The target is a Holliday junction resolvase from Bacillales: MKTILFEIMGEPVAQGRPRAGKTFTGKTVLYDPLKSRDFKQYVKLVASQNAPKELIKGPIYLFIDVYRSTPKVLQTKPKQALIENGELRPTSKPDVDNYVKGVKDGLNKIIWQDDSQVVELTVRKFYSLSPRVVVCIKY

The starting binder is a nanobody (VHH) of 117 residues: QWQLVESGGGLVQAGGSLRLSCTASGFTDETRQLGWYRQTAGNEREWVAFIYIQGDTNYADSVKGRFTISRDNAKNTVYLQMNSLKPEDTAVYYCAALAAEDRGRSWGQGTPVTVSS

Co-folded model of the target and the binder:
Amino acid sequence: MKTILFEIMGEPVAQGRPRAGKTFTGKTVLYDPLKSRDFKQYVKLVASQNAPKELIKGPIYLFIDVYRSTPKVLQTKPKQALIENGELRPTSKPDVDNYVKGVKDGLNKIIWQDDSQVVELTVRKFYSLSPRVVVCIKY
Amino acid sequence: QWQLVESGGGLVQAGGSLRLSCTASGFTDETRQLGWYRQTAGNEREWVAFIYIQGDTNYADSVKGRFTISRDNAKNTVYLQMNSLKPEDTAVYYCAALAAEDRGRSWGQGTPVTVSS
């Protein structure tokens, strides 16, 4: 079984919910210069930079780990320890499944031929001071 | 199991340069994005630079134009060339890769960089 692993840096954006505003440090939105684009287009850009030479054929096992920005109220040492060990997780909107479509659409026709090839999908939601999406493709 | 080993850290005056290296061992048929992070005492590790599987690069705004990441796939090694160093670049620098099993970041031991005024 082969594996492709990469990170999409920047605040994750759930389907149909535009993201604007300050970071937890009071700065503007943490998208890199490409963050002025729709999140789906940014996923496509990163995916193309991590694509195999030929589109994957056959079954895909897809894993998506979403790391949302840690709210300032949780940026204490005890809370950060709980976050890092996976015990303190986001329980507020957006719902974890709302992140899937934008990521999956960005991989389709770039990593694999058709979304129907995805036979297993796992998505998890976390906090981090380094917001990002981790993508793992096993085939 | 696999390991990341950083080297090249040290003490340098502001305006100076350092070149960090990270050698990965024990990788098999896995394709990975590789990166550099840094950490100051009491803070979370912050992203510095990534090199993607296809060789394209991306940088944190604070280091753009000063730092260059590169890789040698034959040696399983990633480099960070750090130019025009500032005291604010003082940190422990970590090489990182994603672990296939749990998708967590795996880290090397870190290499300290101190930039004096």

The site spans target strands bearing Leu5, Phe6, Glu7, Met9, Phe63, Asp65, Arg124, Arg132, Val134 and Cys136, and a helical stretch bearing Tyr42, Val46, Gln49 and Asn50. Numbering is sequential along each chain, without an antibody scheme, and residues below belong to the binder unless assigned to the target. All structures and binding effects are model predictions, so experiments might show otherwise. Each mutant is made from, and compared with, the baseline, meaning the best design so far.

Mutant 1 is p.Arg103Tyr. Arg103, in CDR3, lies against target Phe63, Asp65 and Cys136, forming a salt bridge with the aspartate near target Arg124. Does the substitution reduce binding?

Result: Yes, it reduces predicted binding, and the baseline stays. No reliable pose emerges. Tyrosine cannot form the salt bridge, which suggests that a positive charge pays here despite the nearby target arginine.

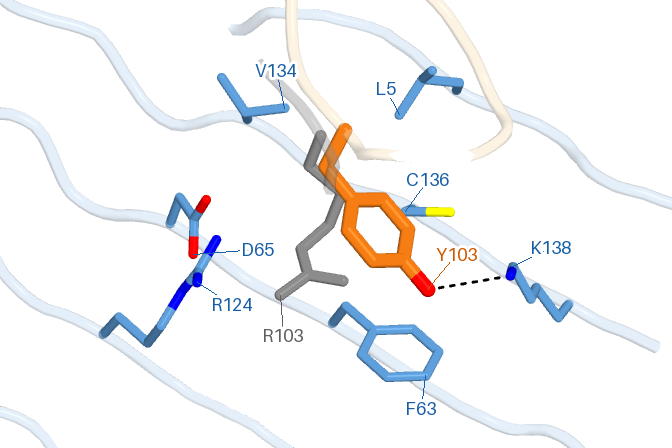
The p.Arg103Tyr substitution with target Phe63, Asp65 and Arg124, showing the old side chain in gray, the new in orange and target residues in blue. Dashes in these pictures mark polar contacts in a single prediction; the text goes by what most predictions agree on, which may be fewer bonds.

Mutant 2 is p.Tyr52Asp + p.Arg105Gln. Tyr52, in CDR2, rests on target Val46, Gln49 and Asn50, while Arg105, in CDR3, forms a salt bridge with target Glu7 and touches target Arg132. Is binding tightened or loosened?

Result: Greatly loosened, by the look of the prediction, and the pair is dropped. The binder cannot be placed with confidence. Lost aromatic packing, the lost salt bridge or both could be responsible.

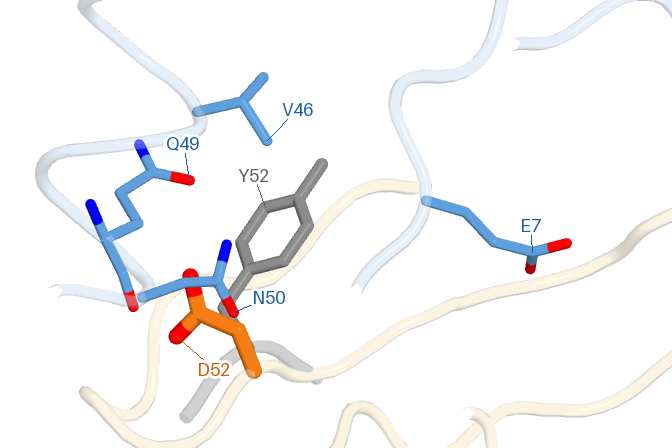
The p.Tyr52Asp substitution, overlaid on the earlier pose, with target Val46, Gln49 and Asn50.

Mutant 3 is p.Thr31Ser. Thr31, in CDR1, makes backbone-to-backbone hydrogen bonds with target Thr3 and Leu5. Should binding be classified as increased, decreased or unchanged?

Result: Essentially unchanged in the model, so the baseline keeps threonine. Serine retains those bonds and also touches target Ile4. Main-chain pairing probably has little need of threonine's methyl group.

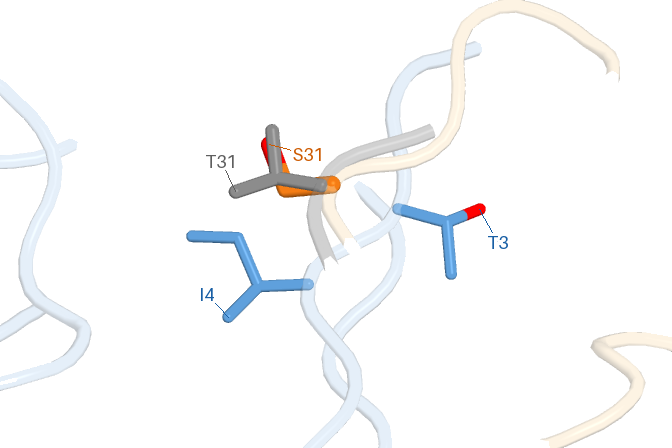
The p.Thr31Ser substitution with target Thr3 and Ile4.

Mutant 4 is p.Glu30Tyr. Glu30, in CDR1, only grazes target Thr3. For binding, is this an upgrade or a downgrade?

Result: A predicted downgrade, and it is not kept. The pose is uncertain, and so faint an original contact does not explain the loss.

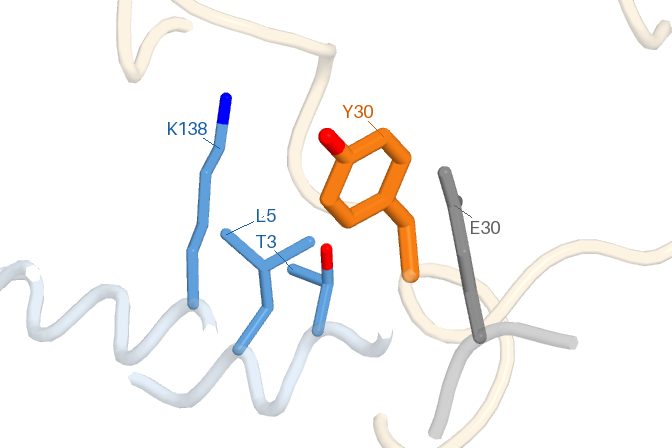
The p.Glu30Tyr substitution, overlaid on the earlier pose, with target Thr3, Leu5 and Lys138.

Mutant 5 is p.Asp29Gln. Asp29, also in CDR1, brushes target Lys2 and Thr3. Gain, loss or no change?

Result: A loss of computed binding, leaving the baseline as it is. There is no dependable pose, and the contacts offer no clear cause.

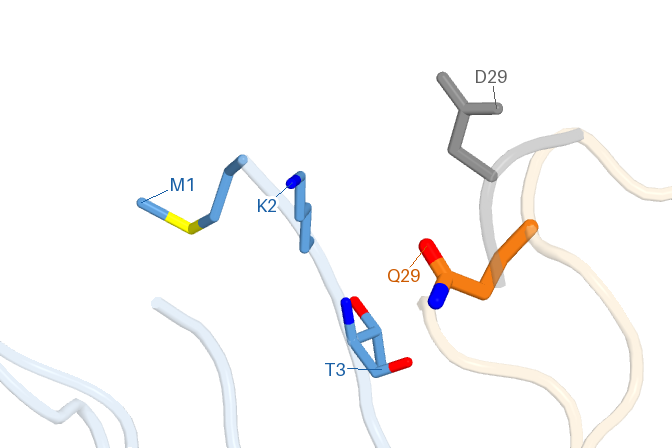
The p.Asp29Gln substitution, overlaid on the earlier pose, with target Met1, Lys2 and Thr3.

Mutant 6 is p.Tyr52His + p.Gln54Phe. In CDR2, Tyr52 rests on the target helix, while Gln54 packs and pairs backbones with target Gln49 and hydrogen-bonds to the backbone of target Ala51. Does the pair give better affinity than the baseline has?

Result: No, poorer predicted affinity, and neither is retained. The binding geometry is unresolved. Histidine offers a smaller ring and phenylalanine has no polar side-chain group, so either may weaken the hold on the helix.

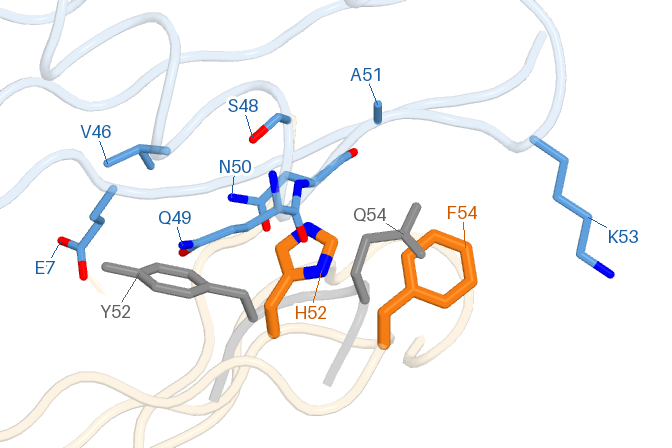
The p.Tyr52His + p.Gln54Phe pair, overlaid on the earlier pose, with target Val46, Gln49, Asn50 and Ala51.

Mutant 7 is p.Asn58His. Asn58, in CDR2, scarcely reaches target Tyr42. Does the substitution reduce binding?

Result: No, it increases predicted binding, and this mutant becomes the baseline. His58 makes no persistent target contact, and framework Tyr37 loses its hydrogen bond to target Glu7, so the contacts leave the gain unexplained.

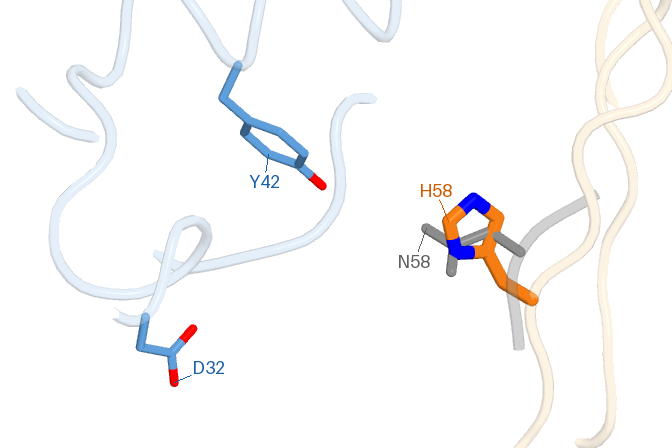
The p.Asn58His substitution with target Asp32 and Tyr42.

Mutant 8 is p.Leu98Val + p.Arg103Lys. In CDR3, Leu98 sits on target Leu5, Phe6 and Glu7, while Arg103 meets target Leu5, Phe63 and Cys136 and pairs with target Asp65. Is binding tightened or loosened?

Result: Much loosened, going by the model, which finds no convincing pose. The baseline stands. Both substitutions preserve chemical class but shorten the side chain, suggesting that reach or shape matters at one or both positions.

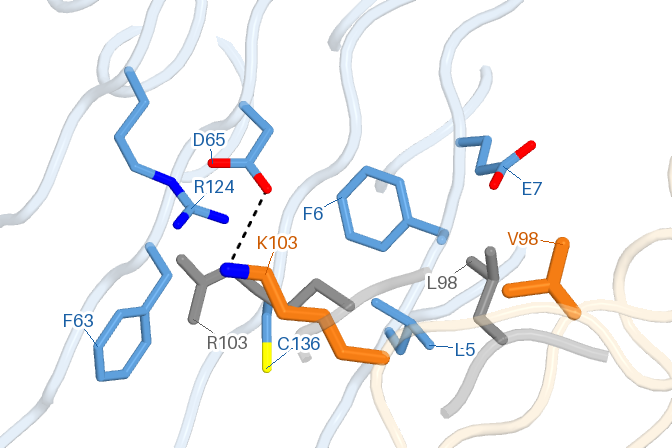
The p.Leu98Val + p.Arg103Lys pair with target Leu5, Phe6, Glu7, Phe63 and Asp65.

Mutant 9 is p.Ala100Ile. Ala100, in CDR3, lightly touches target Thr3, Leu5 and Lys138. Is binding increased, decreased or unchanged?

Result: Sharply decreased in the prediction, so alanine stays. No trustworthy pose is available, but a bulky, branched side chain may not fit where a methyl group already reaches the target.

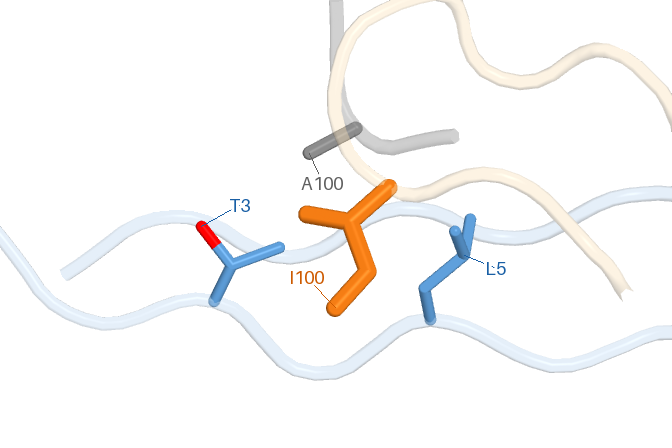
The p.Ala100Ile substitution with target Thr3 and Leu5.

Mutant 10 is p.Asp56Gly. Asp56, in CDR2, leans on target Gln49 and hydrogen-bonds to it through its own backbone. Is this an upgrade or a downgrade for binding?

Result: A predicted upgrade, and Gly56 joins His58 in the baseline. The backbone bond survives. His58 now meets target Tyr42, Arg103 trades packing against target Leu5 for target Asp65, and Arg105 loses contacts with target Ser130 and Arg132. Removing the side chain may let CDR2 settle more comfortably against the helix.

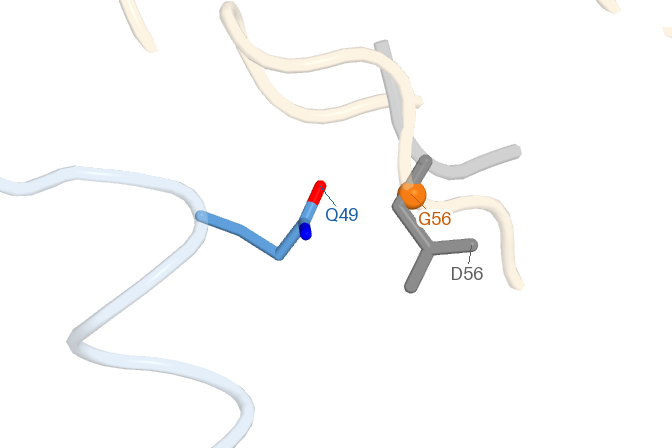
The p.Asp56Gly substitution with target Gln49.

Mutant 11 is p.Tyr52Phe + p.Gly56Ala. Tyr52 now hydrogen-bonds to the backbone of target Glu7 besides covering target Val46, Gln49 and Asn50. The Gly56 backbone bonds to target Gln49. Gain, loss or no change?

Result: A large predicted loss, and the pair is discarded. Phe52 keeps only target Val46 and Gln49, while Ala56 touches that glutamine without the hydrogen bond. Among other shifts, Arg32 and Gln33 also lose hydrogen bonds. The missing hydroxyl, the added methyl or both may upset a close polar fit.

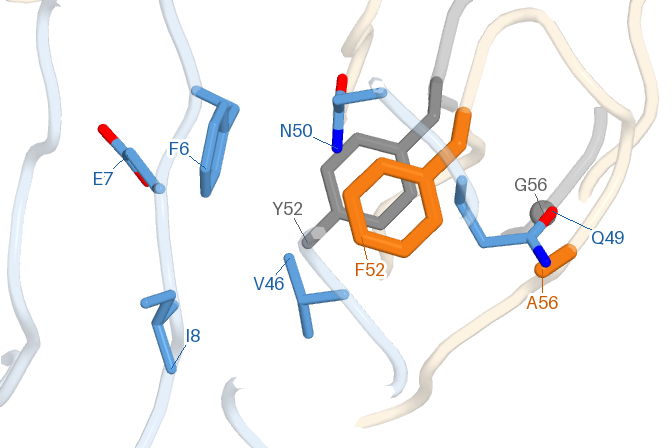
The p.Tyr52Phe + p.Gly56Ala pair with target Glu7, Val46, Gln49 and Asn50.

Mutant 12 is p.Phe50Tyr. Phe50, in CDR2, lies against target Met9. Does the substitution give better affinity than the baseline has?

Result: No, poorer computed affinity, so phenylalanine remains. Tyr50 keeps target Met9 and adds packing and a hydrogen bond with target Glu7, but His58 loses target Tyr42 and Arg103 no longer packs against target Asp65. The new bond may not repay these shifts and the cost of stripping water from a hydroxyl.

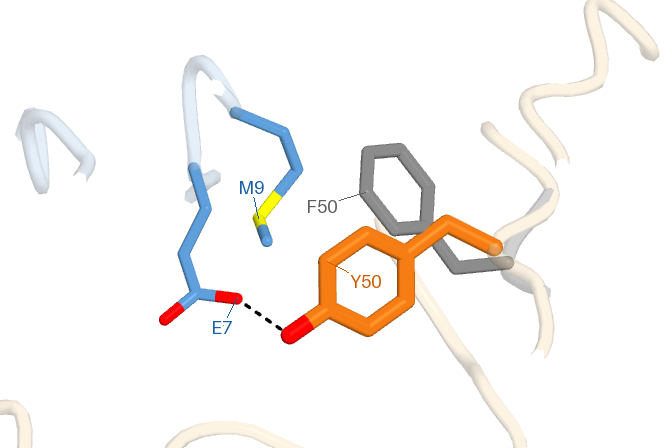
The p.Phe50Tyr substitution with target Glu7 and Met9, the old binder overlaid on the new pose.

Mutant 13 is p.Arg32Phe. Arg32, in CDR1, touches target Ile4 and hydrogen-bonds to the backbone of target Asn50. Does the substitution reduce binding?

Result: Yes, it greatly reduces predicted binding, and the baseline holds. Phe32 only skims target Leu5, although Gln54 gains target Asn50 and Arg103 regains target Leu5. A rigid, nonpolar ring probably cannot replace arginine's reach and hydrogen bonding in this pose.

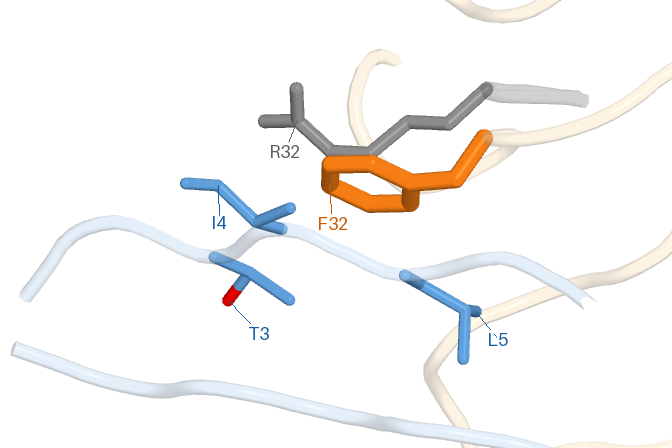
The p.Arg32Phe substitution with target Thr3, Ile4 and Leu5, the old binder overlaid on the new pose.

Mutant 14 is p.Arg32Phe + p.His58Phe. Arg32 spans target Ile4 and Asn50, and His58 rests on target Tyr42. Is binding tightened or loosened?

Result: Greatly loosened, according to the model, and neither is kept. Phe32 lies on target Leu5, and Phe58 on target Leu45 and Val46. Since p.Arg32Phe alone is very costly, it could account for the loss, leaving the effect of p.His58Phe unknown.

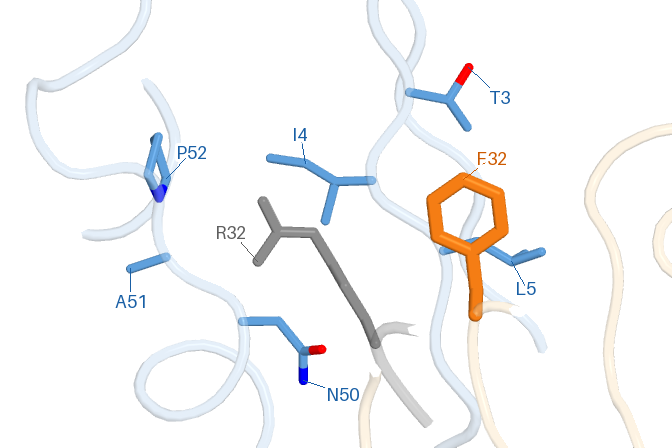
The p.Arg32Phe substitution with target Ile4, Leu5 and Asn50.

Mutant 15 is p.Ile53Gly + p.Ala99Arg. Ile53, in CDR2, now just grazes target Gln49 and Asn50, and Ala99, in CDR3, brushes target Leu5. Is the effect on binding an increase, a decrease or no change?

Result: A predicted increase, and both enter the baseline. Gly53 has no lasting contact and Arg99 only brushes target Leu5, but the pose shifts. Tyr37 bonds to target Glu7 again, Gln54 meets target Asn50, and the Thr57 backbone bonds to target Gln49, while Arg32 releases target Ile4 and Asn50. The benefit may come from this repositioning, though neither substitution can be credited alone.

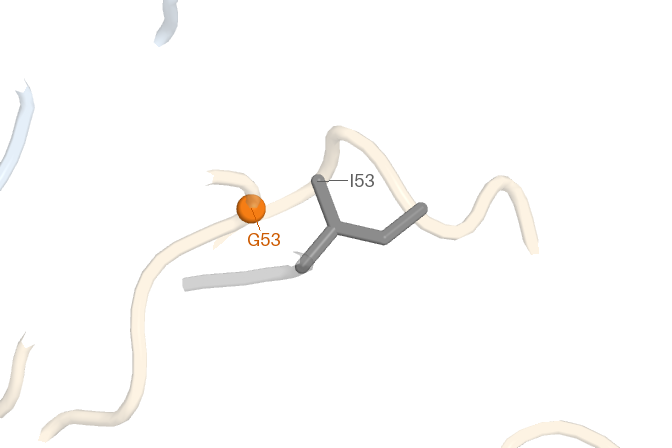
The p.Ile53Gly substitution, the old binder overlaid on the new pose, with no target residue near enough to draw.

Mutant 16 is p.Arg105Met. Arg105 forms a salt bridge with target Glu7, hydrogen-bonds to target Ser130 and lies against the like-charged target Arg132. Is this an upgrade or a downgrade for binding?

Result: A modelled downgrade, so arginine stays. Met105 makes only glancing contact with target Glu7. Losing the polar bonds appears to outweigh any relief from charge repulsion.

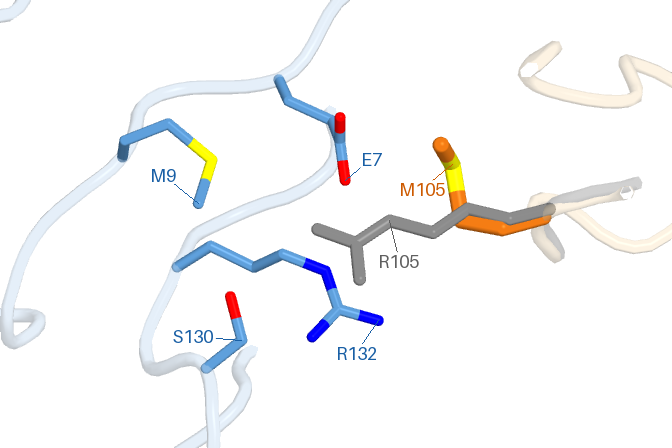
The p.Arg105Met substitution with target Glu7, Ser130 and Arg132.

Mutant 17 is p.Arg105Leu, replacing the same arginine among target Glu7, Ser130 and Arg132. Gain, loss or no change?

Result: A predicted loss, and the baseline is unaltered. Leu105 likewise hardly reaches target Glu7. That both flexible and branched nonpolar side chains fall short suggests a need for charge or hydrogen bonding.

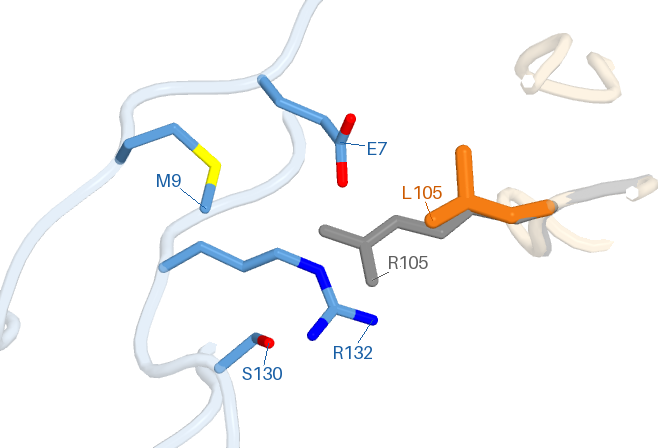
The p.Arg105Leu substitution with target Glu7, Ser130 and Arg132.

Mutant 18 is p.Asp29Val + p.Thr31Asn. In this baseline's CDR1, Asp29 has no stable target contact and Thr31 merely grazes target Thr3. Does the pair give better affinity than the baseline has?

Result: Yes, better predicted affinity, and both are carried forward. Neither new residue holds a steady contact. His58 gains target Leu45, Arg103 gains target Leu5, and Tyr37 loses its bond to target Glu7. The effect may be indirect, and it cannot be assigned to either substitution.

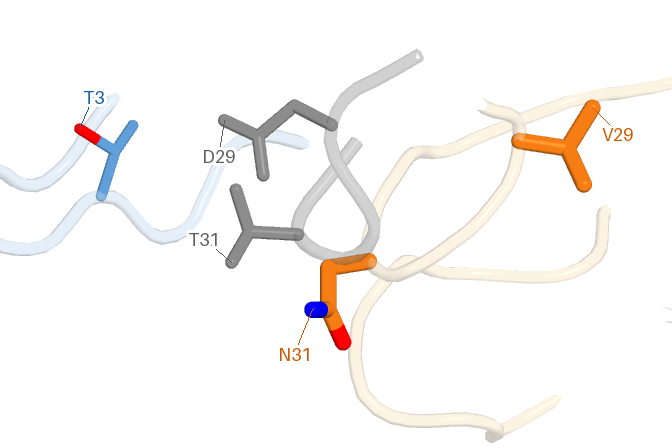
The p.Asp29Val + p.Thr31Asn pair with target Thr3.

The best design overall is mutant 18, carrying p.Asp29Val + p.Thr31Asn + p.Ile53Gly + p.Asp56Gly + p.Asn58His + p.Ala99Arg. It is predicted to bind far better than the start, with a confidently modelled interface.

Its sequence is: QWQLVESGGGLVQAGGSLRLSCTASGFTVENRQLGWYRQTAGNEREWVAFIYGQGGTHYADSVKGRFTISRDNAKNTVYLQMNSLKPEDTAVYYCAALRAEDRGRSWGQGTPVTVSS

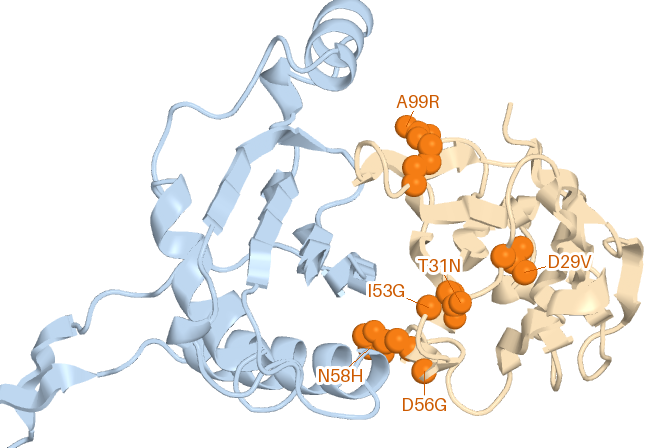
The final complex, with the target in pale blue, the binder in pale orange and side chains that differ from the start as orange spheres.

On the target strands, the predictions favor nonpolar packing flanked by salt bridges. Leu98 covers target Leu5, Phe6, Glu7 and Val134, while Trp47 and Phe50 cover target Met9, with phenylalanine preferred to tyrosine at position 50. Arginine suits positions 103 and 105, facing target Asp65 and Glu7 respectively, and Gln33 adds hydrogen bonds to that glutamate.

Along the target helix, they favor Tyr52 against target Gln49 and Asn50, His58 against target Tyr42 and Leu45, and a compact CDR2 with glycine at 56, where the backbones of Gly56 and Thr57 bond to target Gln49. Gly53 with Arg99, and Val29 with Asn31, are supported only as pairs.

The predictions argue against uncharged replacements at 103 or 105, bulk at 100, phenylalanine at 32, tyrosine at 30 and glutamine at 29. They also counsel against replacing Tyr52 or shortening Leu98 and Arg103, though that evidence comes only from double mutants.